Q: The target is an SCP2 domain-containing protein from Actinomycetota, possibly just one domain of it, and the binder is a 64-residue minibinder.

Target sequence: MPEDSIVIEEYLNSYLPQLIEKRLAEKTVPDMEGTSFGMQLCVEGDKSLVYGITIEDARRITVTPGGIDNPIFTMRISEDAIKPLVDFVSSFISRKQYDAVTGTKGRLDLKIGMPGDWTLPVTMVFNGAEAPQMSLSGPSADLMKIVTGEVNAPSAFMQGKIKLDGDLTFGLSLANLFV

Starting binder: SEKRYKQAVAFILFPLVAKKARQLGVKDKDEILDMLREKLKEYPDVFSDDDIDEIIEEFRRALN

Backbone model:
Amino acid sequence: MPEDSIVIEEYLNSYLPQLIEKRLAEKTVPDMEGTSFGMQLCVEGDKSLVYGITIEDARRITVTPGGIDNPIFTMRISEDAIKPLVDFVSSFISRKQYDAVTGTKGRLDLKIGMPGDWTLPVTMVFNGAEAPQMSLSGPSADLMKIVTGEVNAPSAFMQGKIKLDGDLTFGLSLANLFV
Amino acid sequence: SEKRYKQAVAFILFPLVAKKARQLGVKDKDEILDMLREKLKEYPDVFSDDDIDEIIEEFRRALN
């Protein structure tokens, strides 16, 4: 049995902040004094969970059950994708990424076509803004090639390998955030 | 399902591995997949050794 709500809540409350703190200490991220990265995590599953994760100065992590006000970054994910969150969050903590996230307003919706004919949805909201909005969907294989840099996203769209709907200018502005 | 759970975890980890590969100058797809294998081993509560082998081959086929 993969997960139940008690295991997920214990992970979020007890283990996640400790693991993030350890990852950030190992990196020794410079130039982060005065930053407050407020993240909202919305976990979708048998029941919906909302947690706030606040990272101050890239060193102090606070987890807030029920969420926080005015997060700069909100992620809605399946409970199936929660385990890699530690590595994902720590990869976002740098001056460049913090400045990029705080300067971004909008919503990105991903629908990832996984092997076995199922879809993995992910929603990202920047600074509480539901607009501008872009949706990106496509087979995981094509998205992996974009992530490795073999194919760029505009070219994949023009070739029909991925589907883009909504504000393309906003969507293109996000490309440098995840590189 | 359990297979979907493992696929989701591995797919979310892949961009992180790809970013680290770019930072290290690694461009060979087989080398990137070796890095992913090592990352998946960090989640023994999710993946057995057999799970990792299956996922790596699935990702290899996807990248070809």
């Amino acid at each position: 049995m993969p997960e139940d709500s008690i295991v997920i809540e214990e992970y979020l409350n007890s283990y996640l902040p400790q693991l993030i703190e350890k990852r950030l200490a190992e990196k020794t991220v410079p130039d982060m004094e005065g930053t407050s990265f407020g993240m909202q995590l919305c976990v979708e599953g048998d029941k919906s969970l909302v947690y706030g994760i606040t990272i101050e100065d890239a060193r102090r992590i606070t987890v807030t059950p029920g969420g926080i006000d005015n997060p700069i970054f909100t992620m809605r994910i399946s409970e199936d994708a929660i385990k890699p969150l530690v590595d994902f969050v720590s990869s976002f903590i740098s001056r460049k990424q913090y400045d990029a996230v705080t300067g971004t307003k909008g919503r990105l919706d991903l629908k990832i076509g996984m092997p076995g004919d199922w879809t993995l949805p992910v929603t990202m909201v920047f600074n509480g803004a539901e607009a501008p909005q872009m949706s990106l969907s496509g087979p995981s294989a094509d998205l992996m090639k974009i992530v490795t840099g073999e194919v760029n996203a505009p070219s994949a769209f023009m070739q029909g390998k991925i589907k883009l709907d909504g504000d393309l200018t906003f969507g293109l502005s996000l490309a440098n955030l995840f590189v | 399902s359990e297979k979907r759970y493992k696929q989701a975890v591995a797919f979310i980890l892949f961009p992180l591995v790809a970013k680290k590969a770019r930072q290290l100058g690694v461009k060979d797809k087989d080398e990137i997949l070796d890095m992913l294998r090592e990352k998946l081993k960090e989640y023994p509560d999710v993946f057995s050794d057999d799970d990792i082998d299956e996922i790596i081959e699935e990702f290899r086929r996807a990248l070809n």

Where on the target does the binder sit?

A: It covers a largely helical surface with some adjoining strands and loops. The target offers nonpolar side chains there, including Pro84, Trp118, Met144 and Val147, alongside charged ones such as Lys83, Asp87 and Glu150. The binder's first helix supplies most of the interface, helped by its other two helices and a loop. All structures and changes in binding here come from computation, not from measurement.

Q: The starting design is our running best. What does Asp45→Gly do, in a binder loop?

A: The ranking hardly moves, so the mutation is not kept. Asp45 forms a salt bridge with target Lys83, while glycine makes no lasting contact. That bridge seems to be worth little, as is common when water competes for the charges.

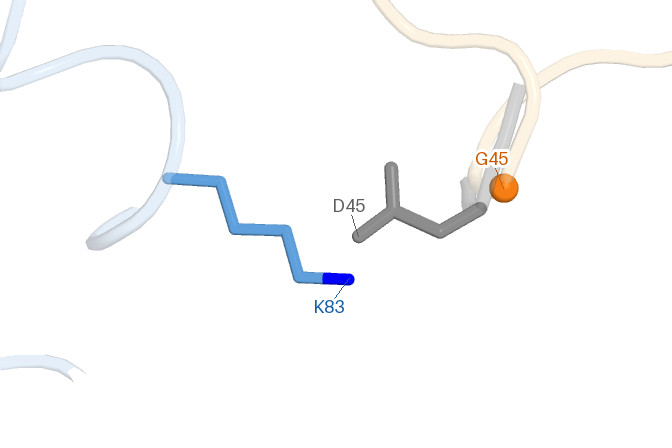
Asp45→Gly beside target Lys83, with the old side chain in gray, the new in orange and target residues in blue. These views use one predicted model apiece and draw its polar contacts as dashes; the description keeps to bonds found in a majority of the models.

Q: How about Arg4→Lys, in the binder's first helix?

A: It ranks worse. Both side chains lie against target Trp118 and both are positive, so the contacts don't explain the drop. Arginine's flat end may suit an aromatic ring better than lysine's small amine.

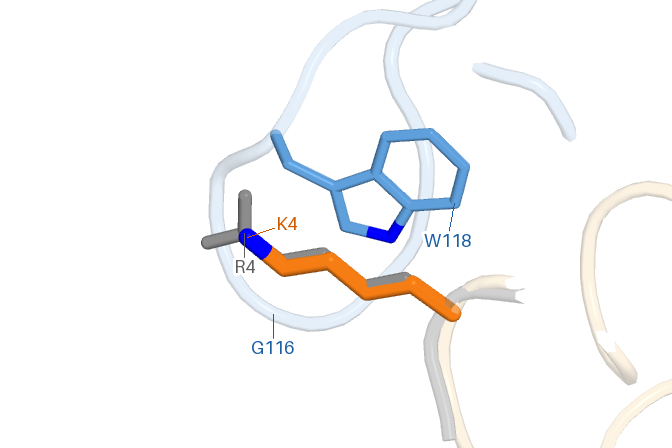
Arg4→Lys with target Gly116 and Trp118.

Q: And Leu13→Phe, further along that helix?

A: This is predicted to impair binding. Leucine rests on target Pro84, and phenylalanine reaches target Asp87 too. However, binder Tyr43 loses its packing against target Lys83 and Pro84, and binder Ala62 leaves target Met144. The larger ring may be crowding out a useful neighbour.

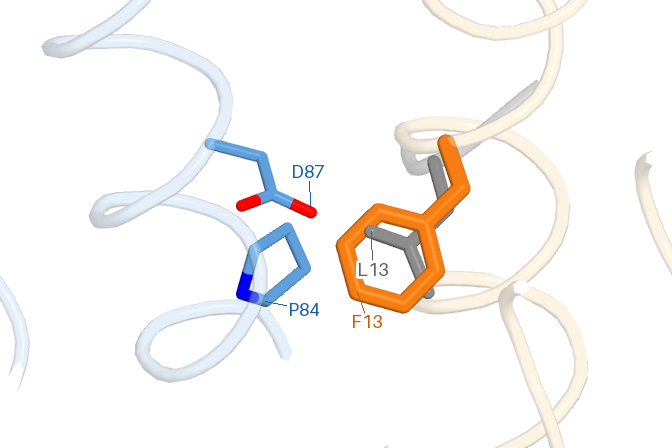
Leu13→Phe with target Pro84 and Asp87.

Q: What happens when Ala8→Leu in the first helix comes with Tyr43→Arg in the loop?

A: The pair ranks lower. Leu8 retains alanine's contact with target Leu120 and adds target Asp80 and Trp118. Arg43 makes a salt bridge to target Asp87, replacing tyrosine's hydrogen bond there and its packing against target Lys83 and Pro84. Binder Gln7 also loses its hydrogen bond to target Trp118. Either mutation could be responsible.

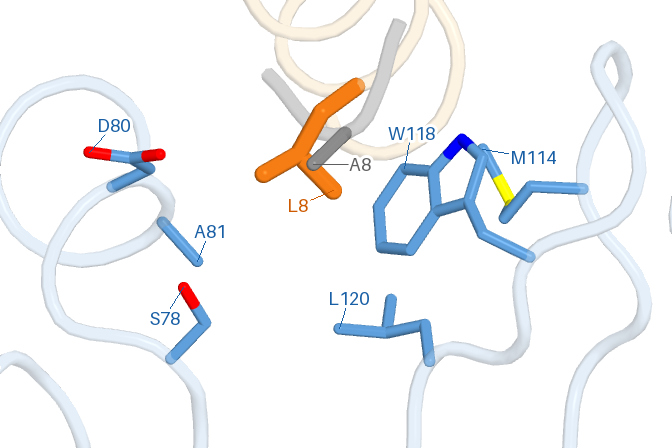
Ala8→Leu among target residues including Asp80, Trp118 and Leu120.

Q: How does Leu63→Val fare, in the binder's third helix?

A: It ranks worse than the running best. Leucine spans target Met144 and Lys145, whereas the shorter valine reaches only Met144. The salt bridge from binder Glu42 to target Arg23 also disappears. Reach probably matters, and valine is less comfortable in a helix.

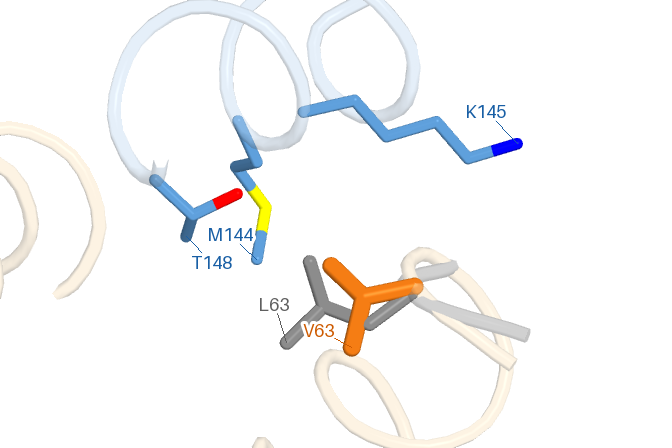
Leu63→Val with target Met144, Lys145 and Thr148.

Q: What about Tyr43→Phe?

A: Predicted binding is impaired. Removing the hydroxyl removes the hydrogen bond to target Asp87, and the ring, formerly settled against target Lys83 and Pro84, now only grazes Lys83 and Asp87. This suggests that the hydrogen bond also holds the ring in place.

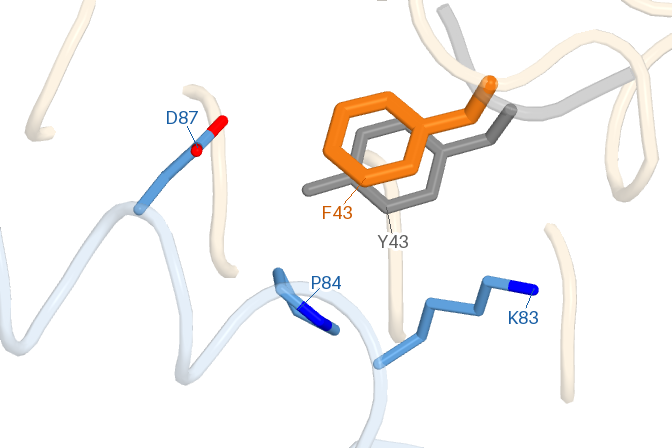
Tyr43→Phe with target Lys83, Pro84 and Asp87.

Q: In the binder's second helix, what comes of Lys39→Arg?

A: It ranks about level, and lysine stays. Either residue forms a salt bridge with target Asp87. Arginine avoids lysine's close approach to the positive target Arg23, but with no evident benefit.

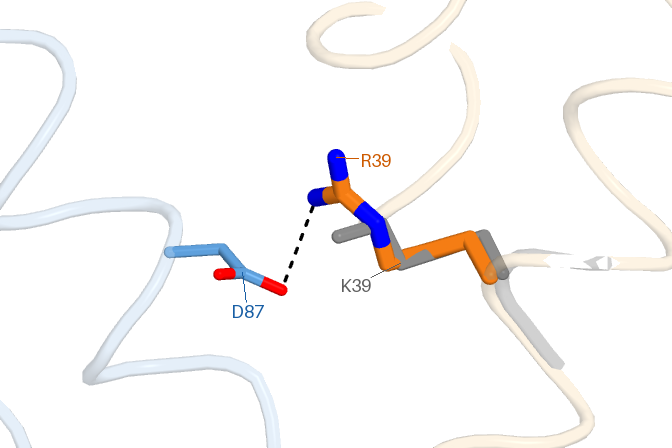
Lys39→Arg beside target Asp87.

Q: Suppose Gln7→Phe, in the first helix, is combined with Tyr43→Phe?

A: That design ranks far lower. Gln7's hydrogen bond to target Trp118 gives way to a glancing contact with target Met114. Phe43 still meets target Pro84 but cannot hydrogen-bond to target Asp87. Since Tyr43→Phe alone costs less, replacing Gln7 appears to add harm, at least in this pairing.

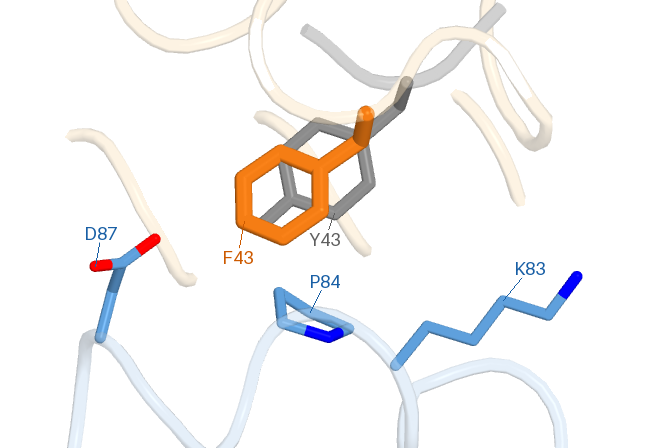
Tyr43→Phe, one mutation of the pair, with target Lys83, Pro84 and Asp87.

Q: What does Pro15→Arg do in the first helix?

A: It is predicted to impair binding severely. Proline sits against target Val147, but the variant cannot be placed reliably on the target, so its contacts are unknown. A plausible reading is that this nonpolar spot does not tolerate a charge.

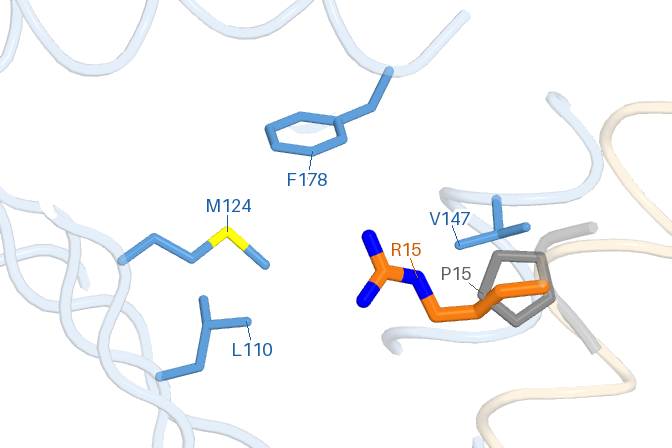
Pro15→Arg laid onto the earlier design's pose, with target Leu110, Met124, Val147 and Phe178.

Q: And next door, Phe14→Met?

A: Methionine ranks worse. The phenylalanine ring lies across target Met144, Val147 and Thr148, which methionine merely brushes, and binder Ala62 loses contact with Met144. A flexible chain seems a poor substitute for a broad, rigid ring.

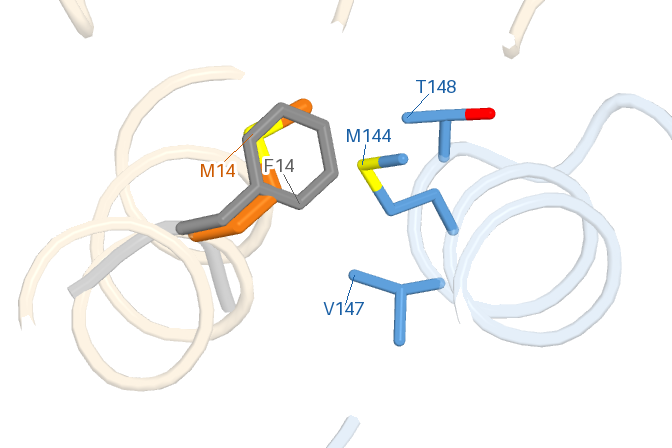
Phe14→Met with target Met144, Val147 and Thr148.

Q: What about Phe14→Thr?

A: This also ranks lower. Threonine only skims target Met144 and Val147 and misses Thr148, and binder Ala62 again parts from Met144. It is probably too small to cover the patch.

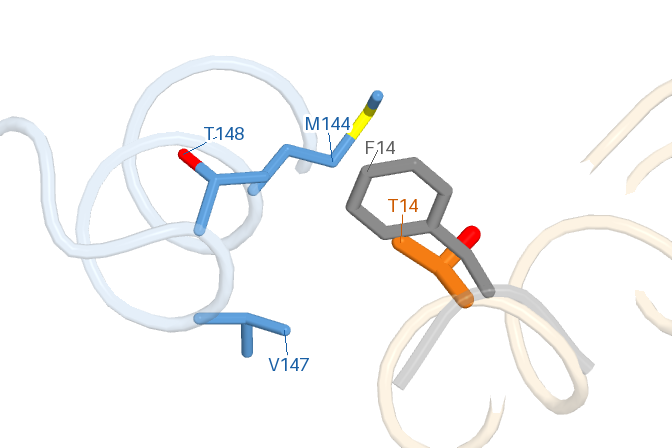
Phe14→Thr with target Met144, Val147 and Thr148.

Q: How does Phe59→Tyr do, in the third helix?

A: It is predicted to improve binding and becomes the running best. Both rings rest against target Met144, and the added hydroxyl shows no new partner on the target. Binder Lys39 is no longer close to target Arg23, which might ease repulsion, but the contacts offer no clear explanation.

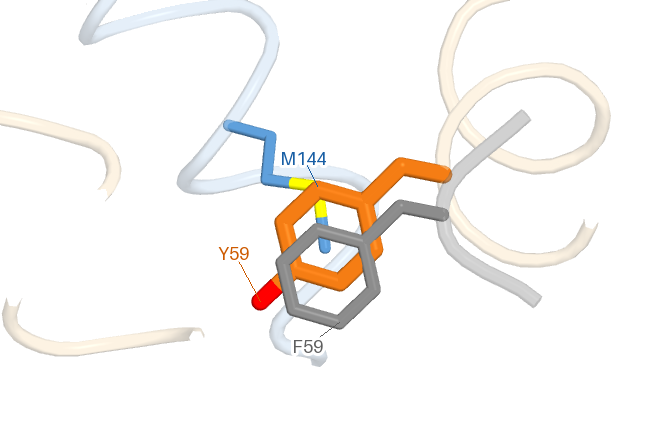
Phe59→Tyr beside target Met144.

Q: With Tyr59 in the binder, what does Leu13→Phe do?

A: Once more it ranks worse. The ring again adds target Asp87 to its contact with target Pro84, and binder Tyr43 again loses Pro84. Binder Ala18 also comes away from target Val147. The repeat supports the idea that extra bulk here displaces Tyr43.

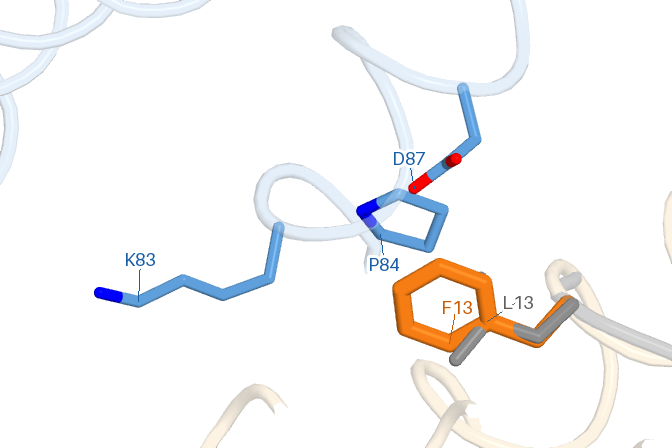
Leu13→Phe with target Lys83, Pro84 and Asp87.

Q: What is the result of Phe14→Leu?

A: The design ranks far worse. Leucine holds on to target Met144 and Val147 but loses Thr148, and new contacts from binder Lys19 to target Ser91 and Phe92 don't compensate. Being nonpolar is apparently not enough at this position, though the contacts don't explain why leucine fares worse than threonine.

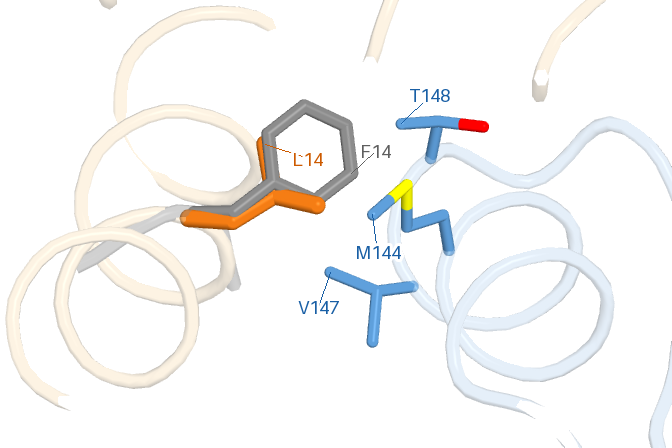
Phe14→Leu with target Met144, Val147 and Thr148.

Q: The next trial makes Tyr5→Arg and Lys19→Arg, both in the first helix. What happens?

A: Together they rank higher, and both join the running best. Arg5 keeps tyrosine's contact with target Asp80, whose negative charge may suit it, although the positive target Lys83 is also near. Binder position 19 exchanges packing against target Val179 for light contacts with target Ser91, Gln97, Leu177 and Phe178. These shifts don't clearly account for the gain, and neither mutation can be credited alone.

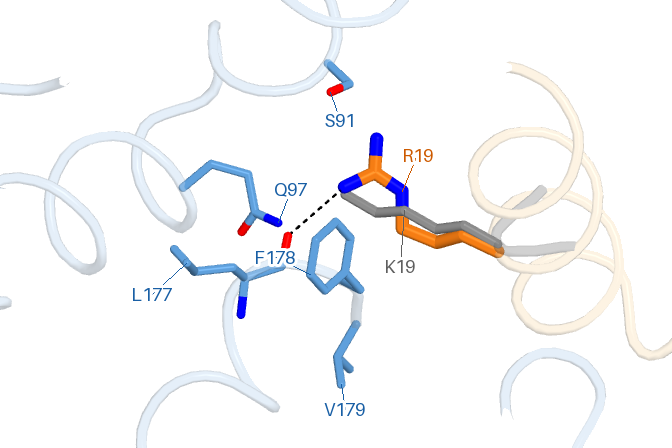
Lys19→Arg with target Ser91, Gln97, Leu177, Phe178 and Val179.

Q: On that design, what about Pro15→Leu?

A: Leucine is predicted to improve binding and is carried forward. Like proline, it sits against target Val147. Elsewhere, binder Val9 gains target Lys83 while binder Ala62 loses target Ala141. Leucine restores the backbone hydrogen-bond donor that proline lacks, which may steady the helix. Arginine would do that too, so staying nonpolar probably matters as well.

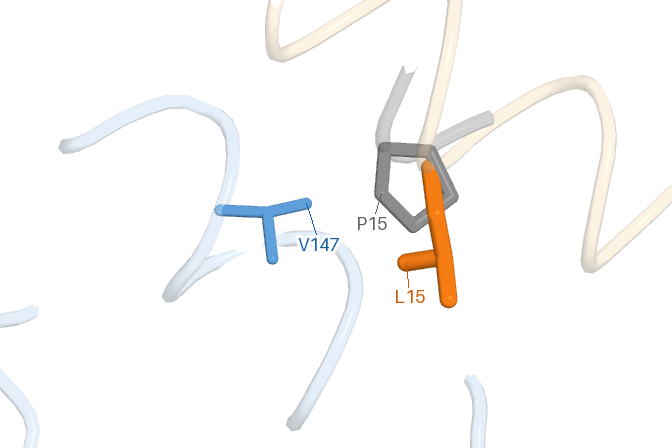
Pro15→Leu beside target Val147.

Q: How do Phe11→Asn and Leu15→Asp fare together, in the same helix?

A: They rank far lower, and the variant has no dependable placement on the target. In the running best, Phe11 nestles among target Ile112, Met114, Ser140, Leu143 and Met144, and Leu15 covers target Val147. Burying polar groups on this mostly greasy surface would probably cost them their water for little return, but the two effects can't be separated.

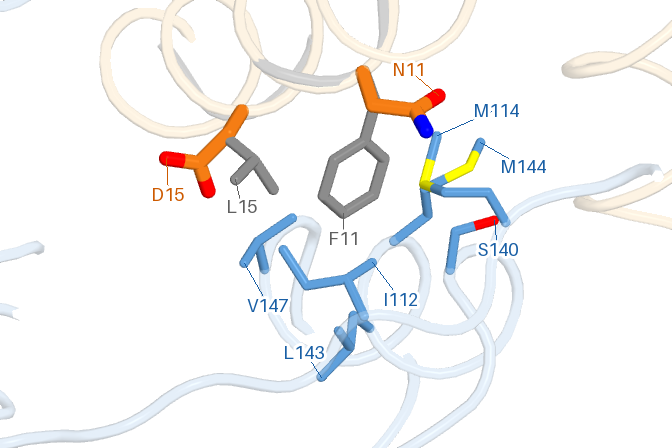
Phe11→Asn and Leu15→Asp laid onto the earlier design's pose, with target Ile112, Met114, Ser140, Leu143, Met144 and Val147.

Q: And Arg4→Tyr with Leu16→Val, also in the first helix?

A: Predicted binding is essentially unchanged, so neither is kept. Tyr4 lies against target Trp118 as arginine does, and Val16 preserves leucine's contacts with target Asp87 and Phe88. Nearby contacts shift both ways, with binder Ile12 gaining target Phe88, for example, and binder Phe14 losing target Val147. Both mutations may be tolerated, or their effects may cancel.

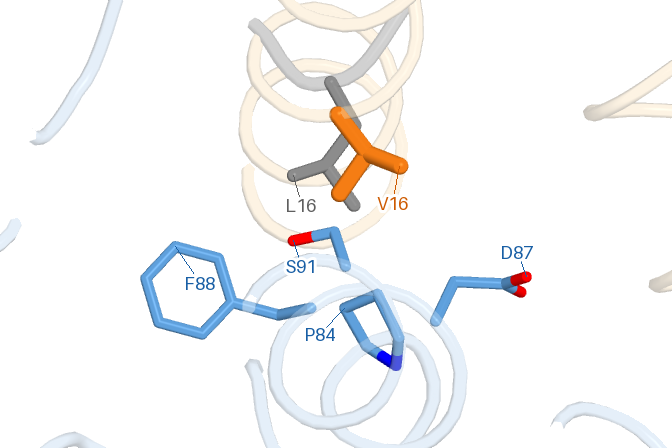
Leu16→Val with target Pro84, Asp87, Phe88 and Ser91.

Q: Which design comes out best overall?

A: The one carrying Tyr5→Arg, Pro15→Leu, Lys19→Arg and Phe59→Tyr. It ranks far better than the start, and its interface is predicted with confidence. In this model, binder Arg19 settles against target Phe178 and Val179 and hydrogen-bonds to the latter's backbone.

Final binder: SEKRRKQAVAFILFLLVARKARQLGVKDKDEILDMLREKLKEYPDVFSDDDIDEIIEEYRRALN

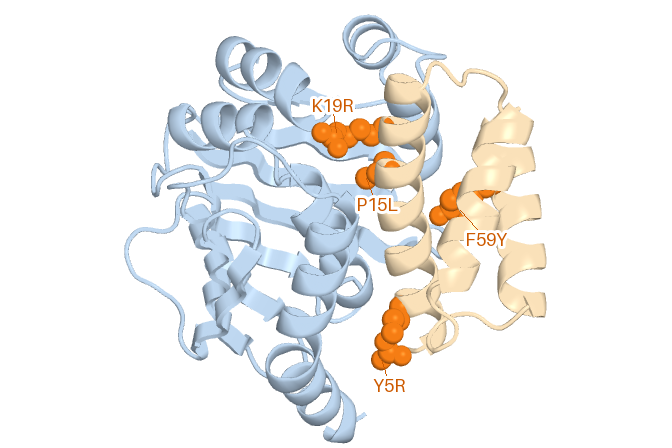
The whole final complex, with the target pale blue, the binder pale orange and side chains that differ from the start as orange spheres.

Q: So what does this target want from a binder?

A: The predictions favor a nonpolar face on the binder's first helix, laid over target Met144 and Val147. On that face, position 14 does best with phenylalanine's broad ring, and position 15 with leucine. Phe11 fills a largely hydrophobic pocket, though it is never changed alone. From the binder's third helix, tyrosine at 59 and leucine at 63 are preferred against target Met144.

Around target Pro84 and Asp87, they favor binder Tyr43, which both packs and hydrogen-bonds, with leucine at 13 apparently leaving it room. Beside target Trp118, they favor the hydrogen bond from binder Gln7 and perhaps a flat side chain at binder position 4. Arginines at binder positions 5 and 19 are favored as a pair, while 39 accepts either lysine or arginine and 45 can give up its salt bridge.

In the binder, the predictions argue against charged or polar residues on the nonpolar face, extra bulk at 13, a shorter side chain at 63, and losing the ring at 14 or the hydroxyl at 43, however conservative some of those mutations look.